Substitutions in an antibody Fv against a FERM domain-containing protein

The surface covered by the binder ran across several strands of the target, their adjoining loops and a short helical turn. It combined exposed hydrophobic side chains and accessible backbone with a number of acidic groups.

Target sequence: MTRTETLRVQRYLREKFGNEDFNVKERRPSDGTAEVLLDDEFIGVVYRDEDDGEVSFAFHMTILDMDLPSTS

Starting Fv: VH: EVQLVESGGGLVQPGGSLRLSCVASGFSFEYDYMNWVRQAPGKGLEWLSYIRSYSDNTYYADSVKGRFTISRDNAKNSMYLQMNSLRAEDTAVYYCVRTDPRRAYGYIDEDLISWGQGTLVTVSS VL: DIVMTQSPLSLPVTPGEPASISCRSSQSLLLADNNLLDWYLQKPGQSPQLLIYLASNRLSGVPDRFSGSGSGTDFTLKISRVEAEDVGVYYCMQLKKGFTFGQGTRLEIK

In silico complex, binder last:
């Protein structure tokens, strides 16, 4: 992902969720992904997809059983 | 460089208690999962418990639930396992294990999991 | 809740020949597009080390003679040409519901 793309996705997430603590950080070396952090905590990945010259982005947040709070 | 050092193992009688410690260095302790895994002599690996730093997110295997308590002290980069009501079947090497949530996304990075050297606990009359 | 079953439990291999280890789970390990299954090697006298994560991804520094495959409930670890340094116990582990290890497969040079 380019720097311009990561900043635009970051702005989208901040506006969408009403939360300025979202940070989108490109991977090095570039691999078509960016890390999503919330208040410095890694929470997921944005994947860049390109089809017929159109670019889209998918935000994946994998939630494992170990991530879920206990029901007590 | 990530380092995990366990301590507090030893010989204890059935019904007794021990507290294991794991001191961590070389990573941000605050956001990673910390785990305890044990291995009885000549047996396979058994995951016991995990804890995450800033929430009450703890989990216990049924074999130890109610007897063992995991905790952490981020100021000391330390994780603990309080073991109560010990039984002969708790005899094992206990490993401290650090895991990074990035591994669930297929990233190739050698620093996403780290194991300590283990500490031996022997429960015997 | 998830039971992990490995076969064989003992695997004597002639150096230079291939080896194959099977792992089956009692429930699907697929979550979205990821199979939540890892492979570990515990060499004699050492702590376990991760080899393969998410069924098929080789950890950096792991030789390319190791490969993982499978999906859902059936998974395989293959070593294309076994070397003396590959001796140890191989474990599969699921991470979809807590953690559960398989029983281990002891690989030995005969």
């Amino acid at each position: 992902m380019t720097r311009t793309e990561t900043l635009r996705v970051q702005r989208y997430l901040r506006e969408k969720f009403g939360n300025e603590d979202f940070n989108v950080k490109e991977r090095r070396p570039s691999d078509g992904t960016a890390e999503v952090l919330l208040d410095d905590e890694f929470i997921g990945v944005v994947y860049r997809d390109e089809d017929d010259g159109e670019v889209s982005f998918a935000f994946h947040m994998t939630i494992l059983d170990m991530d879920l709070p206990s029901t007590s | 460089e990530v380092q995990l050092v366990e301590s507090g193992g030893g010989l204890v009688q059935p019904g007794g208690s021990l507290r294991l410690s794991c001191v961590a260095s070389g990573f941000s302790f605050e956001y990673d999962y910390m785990n305890w895994v044990r291995q009885a002599p000549g047996k396979g690996l058994e995951w016991l418990s995990y804890i995450r730093s800033y929430s009450d997110n703890t989990y216990y295997a049924d074999s130890v639930k109610g007897r063992f308590t995991i905790s952490r002290d981020n100021a000391k980069n330390s994780m603990y396992l309080q073991m109560n009501s010990l039984r002969a079947e708790d005899t094992a090497v206990y490993y401290c294990v650090r895991t990074d949530p990035r591994r669930a996304y297929g990233y190739i990075d050698e620093d996403l999991i780290s194991w300590g050297q283990g500490t031996l606990v022997t429960v015997s009359s | 809740d998830i039971v992990m079953t490995q076969s064989p439990l003992s695997l004597p291999v002639t150096p230079g020949e291939p080896a194959s280890i099977s792992c089956r789970s009692s429930q699907s390990l697929l979550l979205a597009d990821n199979n939540l299954l890892d492979w570990y090697l515990q060499k004699p006298g050492q702590s376990p080390q991760l080899l393969i994560y998410l069924a098929s991804n080789r950890l950096s520094g792991v030789p390319d003679r190791f490969s993982g495959s499978g999906s859902g409930t059936d998974f395989t670890l293959k070593i294309s040409r076994v070397e003396a340094e590959d001796v140890g116990v191989y474990y599969c582990m699921q991470l979809k519901k807590g953690f559960t290890f398989g029983q281990g497969t002891r690989l030995e040079i005969k």

The prefixes H: and L: denote the binder's heavy and light chains, numbered sequentially rather than by an antibody convention; residues without a prefix belong to the target. All structures and binding changes were computed, and none was checked by measurement. Each mutant was made from, and compared with, the best design so far, called the incumbent.

1. One would have expected the H:Arg102Leu mutant to bind far more weakly than the starting design. This CDR-H3 arginine had lain against Phe42 and formed a salt bridge with Glu35, despite the like charge of Lys25 nearby. Leucine could offer a nonpolar surface but no ion pair, which may explain the loss, although the mutant could not be placed reliably on the target.

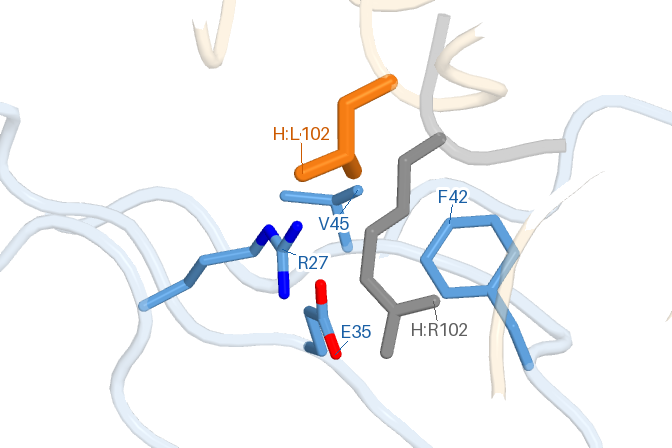
H:Arg102Leu near Arg27, Glu35 and Phe42, with the old side chain in gray, the new one in orange and target residues in blue, as in the other close-ups. Here and below, any dashes link polar atoms that lie close in one sampled model; some don't hold up in repeat predictions, and the text doesn't count them.

2. With H:Tyr50Glu, the binder was predicted to grip the target much less well. The CDR-H2 tyrosine had rested on Met66 and hydrogen-bonded to its backbone. No dependable model of the complex emerged, but a carboxylate was plausibly a poor neighbor for a hydrophobic methionine flanked by Asp65 and Asp67.

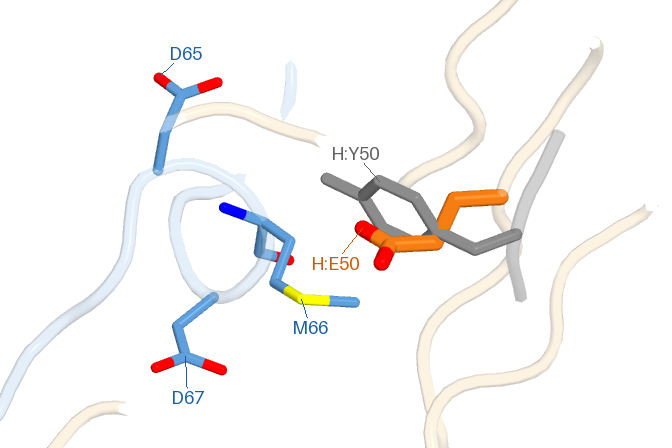
H:Tyr50Glu beside Asp65, Met66 and Asp67, with the mutant superimposed on the earlier design's pose.

3. After H:Tyr105Asp, the binder was predicted to bind more loosely. This CDR-H3 tyrosine had stretched across Phe42, Gly44, Val45 and Thr62, with a hydrogen bond to the Thr62 backbone. The mutant's position was uncertain, though a short, charged aspartate seemed unsuited to covering so broad and largely nonpolar a patch.

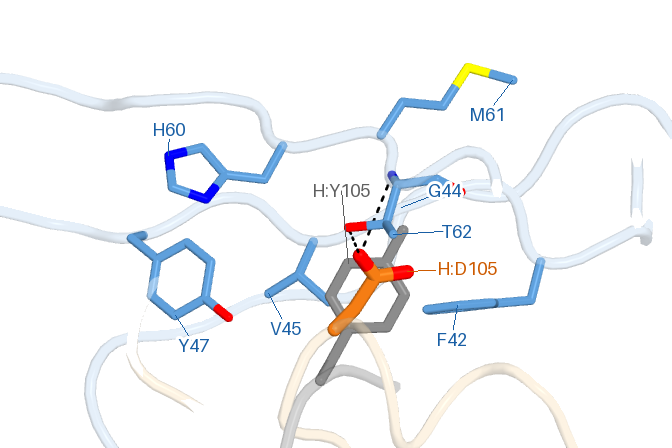
H:Tyr105Asp with Phe42, Gly44, Val45 and Thr62.

4. As for H:Tyr105Phe, predicted binding suffered. Phenylalanine retained the ring and lacked only the hydroxyl, yet it too left the binding geometry unresolved. The comparison suggested that an aromatic surface was insufficient here and that the hydroxyl mattered, perhaps through the bond to the Thr62 backbone.

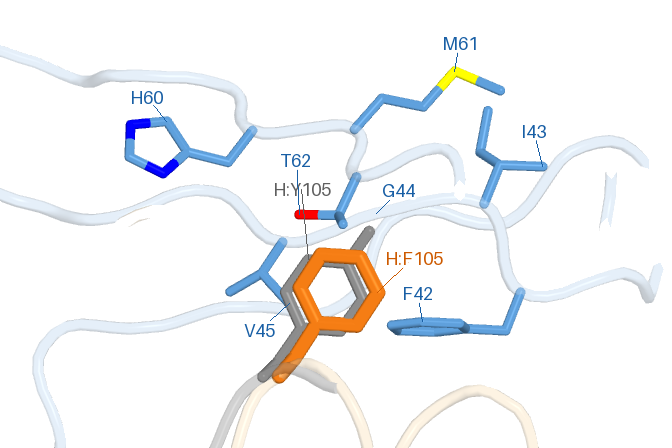
H:Tyr105Phe among Phe42, Ile43, Gly44, Val45 and Thr62.

5. One would have expected the double mutant H:Ile108Asn/L:Gly98Tyr to bind more tightly than the incumbent. Position H:108, in CDR-H3, made no persistent target contact before or after. In CDR-L3, the new tyrosine just reached Met66, where glycine had made no lasting contact, and elsewhere H:Tyr59 gained a hydrogen bond to the Leu68 backbone. These additions may have helped, but neither substitution was tested alone, so neither could take the credit. Both were carried forward in the new incumbent.

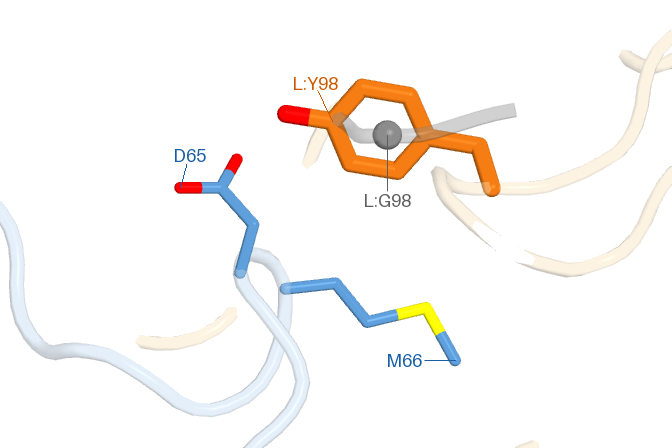
L:Gly98Tyr near Asp65 and Met66.

6. With H:Gly106Ile, the modelled grip on the target was far worse. The glycine had no regular contact with the target, and the mutant yielded no trustworthy complex, so contacts did not explain the result. Lying between H:Tyr105 and H:Tyr107, glycine may have allowed a backbone shape or a close fit that a β-branched residue could not.

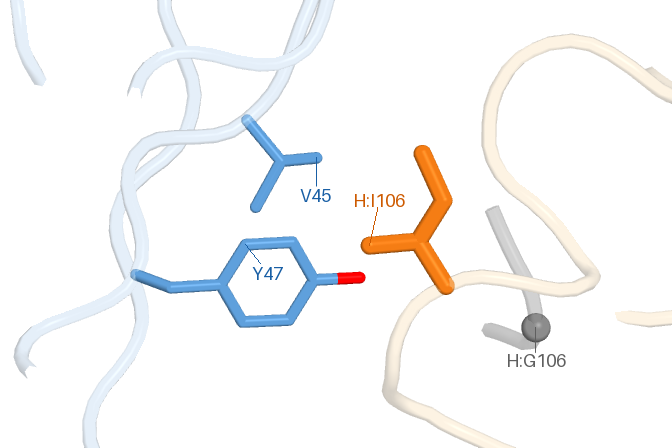
H:Gly106Ile near Val45 and Tyr47.

7. After H:Tyr107Phe, the binder was expected to bind about as before. The CDR-H3 ring still lay against Arg27 and Val45, while the hydrogen bond to Thr33 disappeared. Elsewhere, H:Arg52 traded its salt bridges with Glu41 and Asp67 for packing and a backbone hydrogen bond at Asp67. This hydroxyl therefore appeared dispensable, unlike that of H:Tyr105, but removing it brought no advantage and the tyrosine stayed.

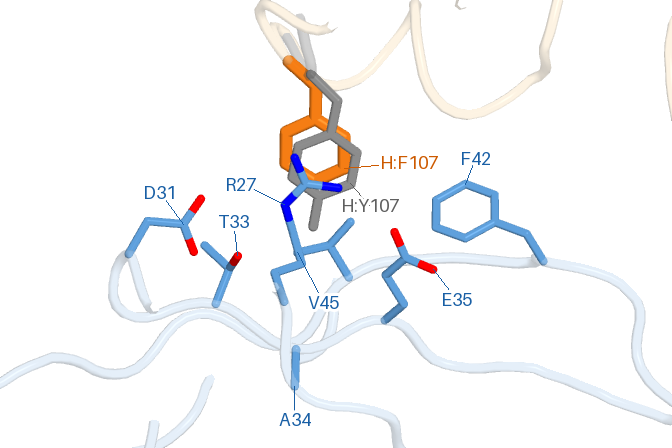
H:Tyr107Phe with Arg27, Thr33 and Val45.

8. In the case of H:Ala104Leu, predicted binding improved greatly. Alanine at this CDR-H3 position had made no sustained contact, whereas leucine reached Leu64 and packed against it. The longer side chain probably buried hydrophobic surface that had gone unused, without sacrificing an existing interaction. This mutant became the incumbent.

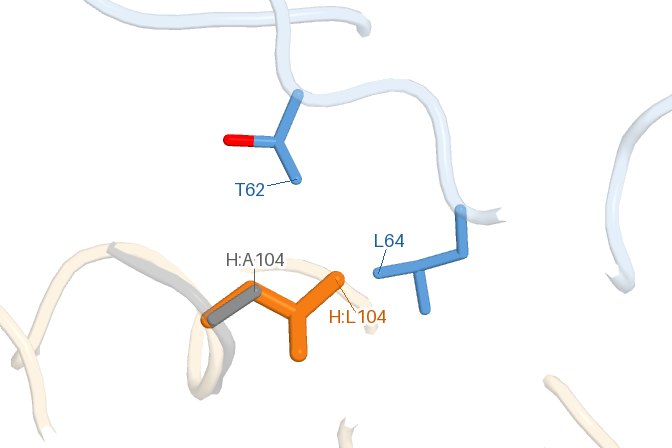
H:Ala104Leu beside Thr62 and Leu64.

9. One would have expected H:Tyr107Glu to weaken binding severely relative to the new incumbent. Glutamate kept contact with Arg27 and formed a salt bridge with it, and H:Arg102 no longer lay near that like charge. However, the Val45 packing and the Thr33 hydrogen bond were lost, and the carboxylate sat close to Glu35. An ion pair beside another acid apparently could not replace the ring.

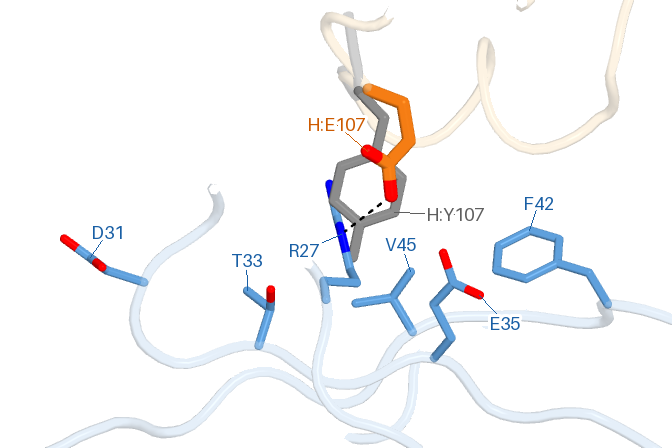
H:Tyr107Glu among Arg27, Thr33, Glu35 and Val45.

10. With H:Asn57Asp, the binder was computed to hold the target far less firmly. The CDR-H2 asparagine had hydrogen-bonded to the Asp67 backbone, while aspartate merely brushed Leu68 and Pro69. Although similar in shape, aspartate lacks the amide hydrogen-bond donor, and its charge was probably unwelcome beside this acidic stretch.

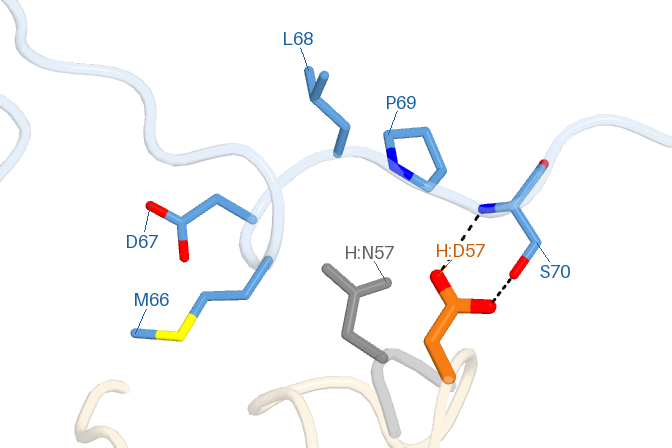
H:Asn57Asp near Asp67, Leu68 and Pro69.

11. After H:Tyr107Leu, the binder was predicted to bind much more loosely. Leucine touched Arg27 and Phe42 but gave up Val45 and Thr33. A new hydrogen bond from H:Tyr59 to the Met66 backbone did not compensate, nor did the separation of H:Arg102 from Arg27. Taken with the phenylalanine and glutamate mutants, this suggested that the site needed a flat ring spanning Arg27 and Val45, and that hydrophobicity alone was not enough.

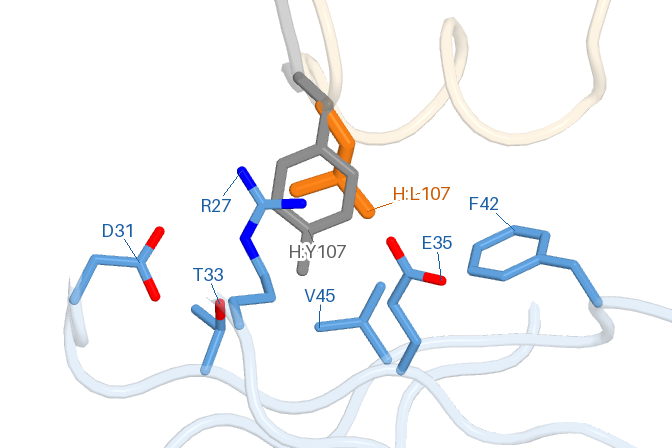
H:Tyr107Leu with Arg27, Thr33, Phe42 and Val45.

12. As for H:Tyr54Lys/H:Leu104Tyr, predicted binding was essentially unaffected. In CDR-H2, H:Tyr54 had packed against and hydrogen-bonded to Glu41, which lysine only grazed, and H:Tyr31 also lost its hydrogen bond to Asp40. Tyrosine at H:104 met Leu64 as leucine had. Both substitutions may have been tolerated, or a gain from one may have masked a loss from the other. Neither was kept.

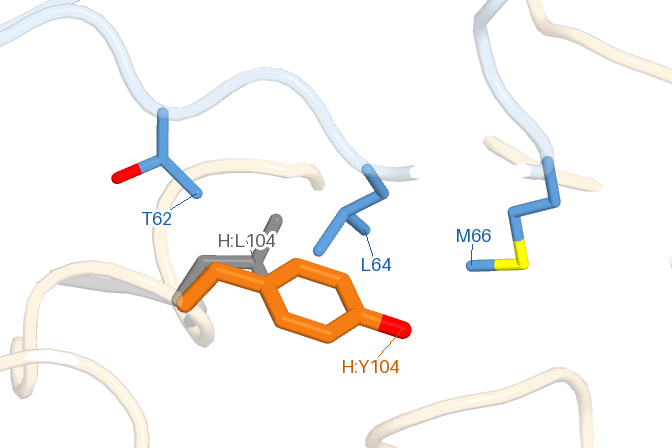
H:Leu104Tyr beside Thr62, Leu64 and Met66.

13. One would have expected the L:Leu31His mutant to bind more weakly than the incumbent. This CDR-L1 leucine had packed against Thr62, whereas histidine made only glancing contact with Thr62 and Ile63. The more polar, rigid imidazole presumably fitted the threonine less snugly.

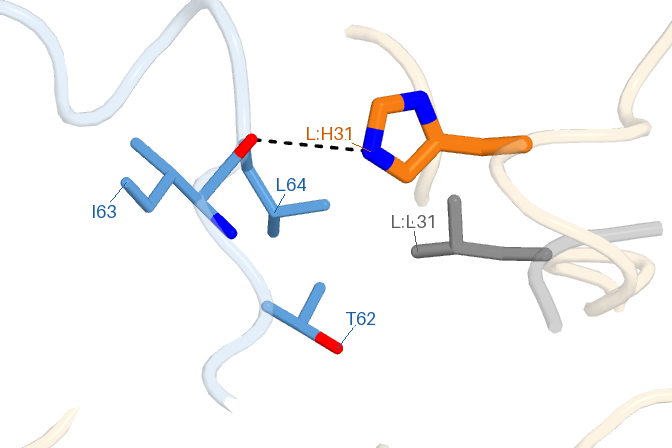
L:Leu31His near Thr62, Ile63 and Leu64.

14. With L:Leu95Lys, the predicted grip was poorer. The CDR-L3 leucine had touched Leu64 only lightly, and lysine had no stable target contact, although L:Phe99 gained packing against Met66. So small a lost contact did not fully account for the outcome; a charge at this position may also have disturbed the binder's own loop packing.

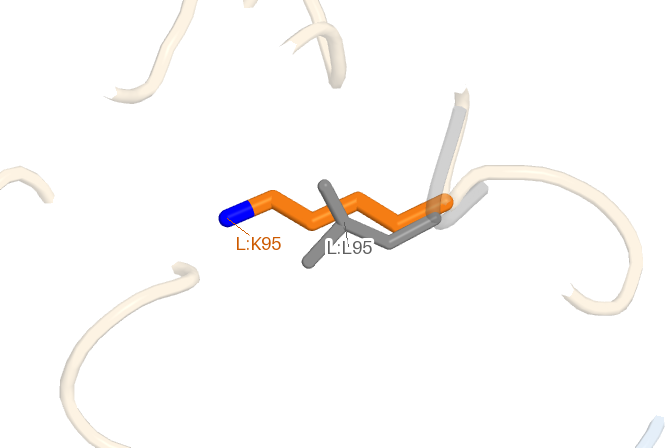
L:Leu95Lys, with no target residue near enough to be drawn.

15. After H:Tyr54Asp, modelled binding was far looser. Aspartate lost both the packing and the hydrogen bond with Glu41, and H:Tyr31 again lost its bond to Asp40, while H:Tyr59 gained one to the Met66 backbone. The lysine-bearing double mutant had shed much the same contacts without a net penalty. That pointed to negative charge near Asp40 and Glu41 as a liability, although the second substitution in that mutant clouded the comparison.

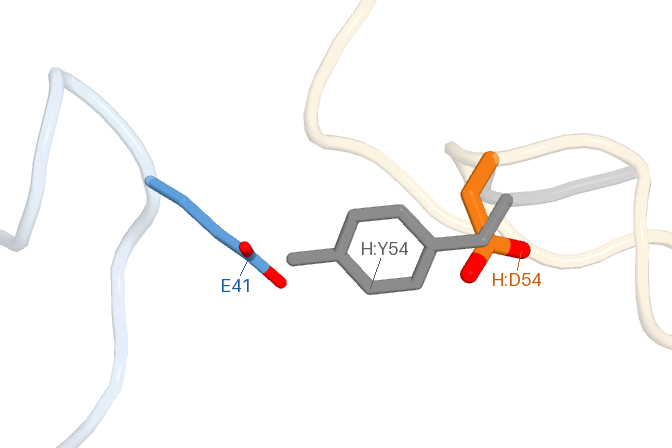
H:Tyr54Asp near Glu41.

16. In the case of H:Tyr105Val, computed binding suffered badly. In the incumbent, the tyrosine covered Phe42, Gly44, Val45, His60 and Thr62 and hydrogen-bonded to the backbones of Ile43 and Thr62. The valine mutant could not be positioned with any assurance. Like the aspartate and phenylalanine results, this was consistent with a site requiring both the reach of the ring and its polar tip.

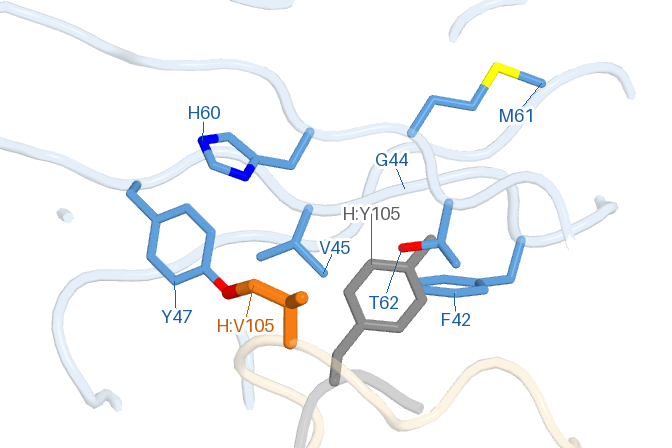
H:Tyr105Val with Phe42, Gly44, Val45, His60 and Thr62.

17. One would have expected H:Tyr31Leu to loosen binding relative to the incumbent. The CDR-H1 tyrosine had lain against Asp40 and Glu41 and hydrogen-bonded to Asp40; leucine scarcely reached Asp40. H:Tyr33 also lost its packing against Asp67, while L:Phe99 gained contact with Met66. A purely aliphatic side chain probably had little to offer this acidic edge.

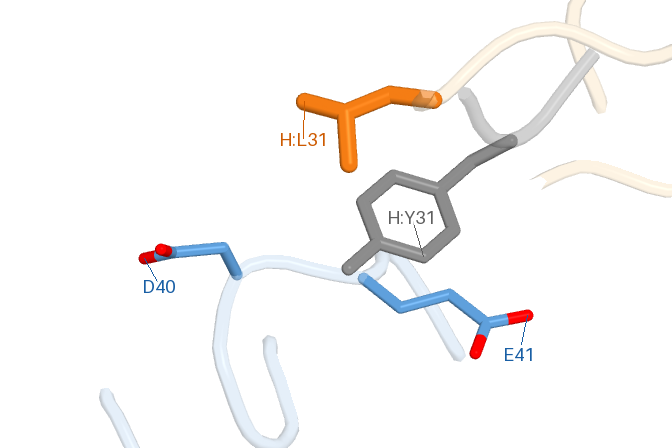
H:Tyr31Leu beside Asp40 and Glu41.

The best design overall was mutant 8, which carried H:Ala104Leu/H:Ile108Asn/L:Gly98Tyr. It was predicted to bind far better than the starting Fv, and its interface was modelled with confidence.

Final Fv: VH: EVQLVESGGGLVQPGGSLRLSCVASGFSFEYDYMNWVRQAPGKGLEWLSYIRSYSDNTYYADSVKGRFTISRDNAKNSMYLQMNSLRAEDTAVYYCVRTDPRRLYGYNDEDLISWGQGTLVTVSS VL: DIVMTQSPLSLPVTPGEPASISCRSSQSLLLADNNLLDWYLQKPGQSPQLLIYLASNRLSGVPDRFSGSGSGTDFTLKISRVEAEDVGVYYCMQLKKYFTFGQGTRLEIK

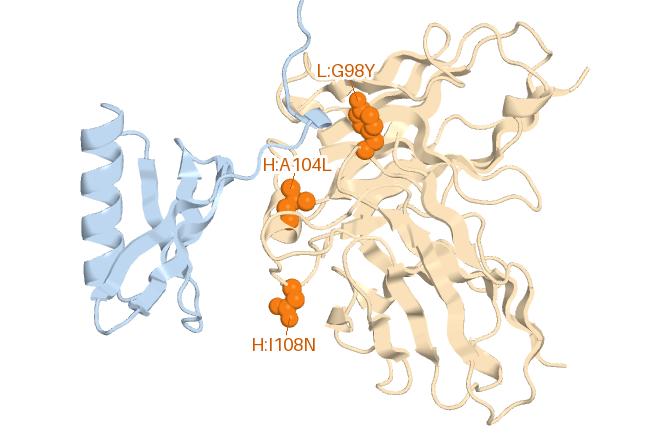
The whole final complex, with the target in pale blue, the binder in pale orange and the side chains that differ from the start as orange spheres.

The predictions favored a binder whose CDR-H3 covered the target's strands. They called for tyrosine at H:105, combining broad packing with backbone hydrogen bonds, and an aromatic ring at H:107 across Arg27 and Val45. Beside these, they preferred arginine at H:102 to meet Glu35 and Phe42, glycine at H:106, and a sizeable hydrophobic side chain at H:104, with leucine best supported, to reach Leu64.

Around Met66, the preferred design placed tyrosines at H:33, H:50, H:59 and L:98, though only H:50 was probed alone. The acidic side chains and exposed backbone were met by hydrogen-bond donors: H:Tyr31 at Asp40, H:Tyr54 at Glu41, H:Asn57 at the Asp67 backbone, and H:Arg52 bridging Glu41 and Asp67. Leucine was favored over the more polar residues tried at L:31 and L:95. The predictions argued against replacing contacting tyrosines with aliphatic residues and against adding bulk at H:106. Most consistently, they disfavored new carboxylates, which lowered predicted binding at every position tried, even where one formed a salt bridge.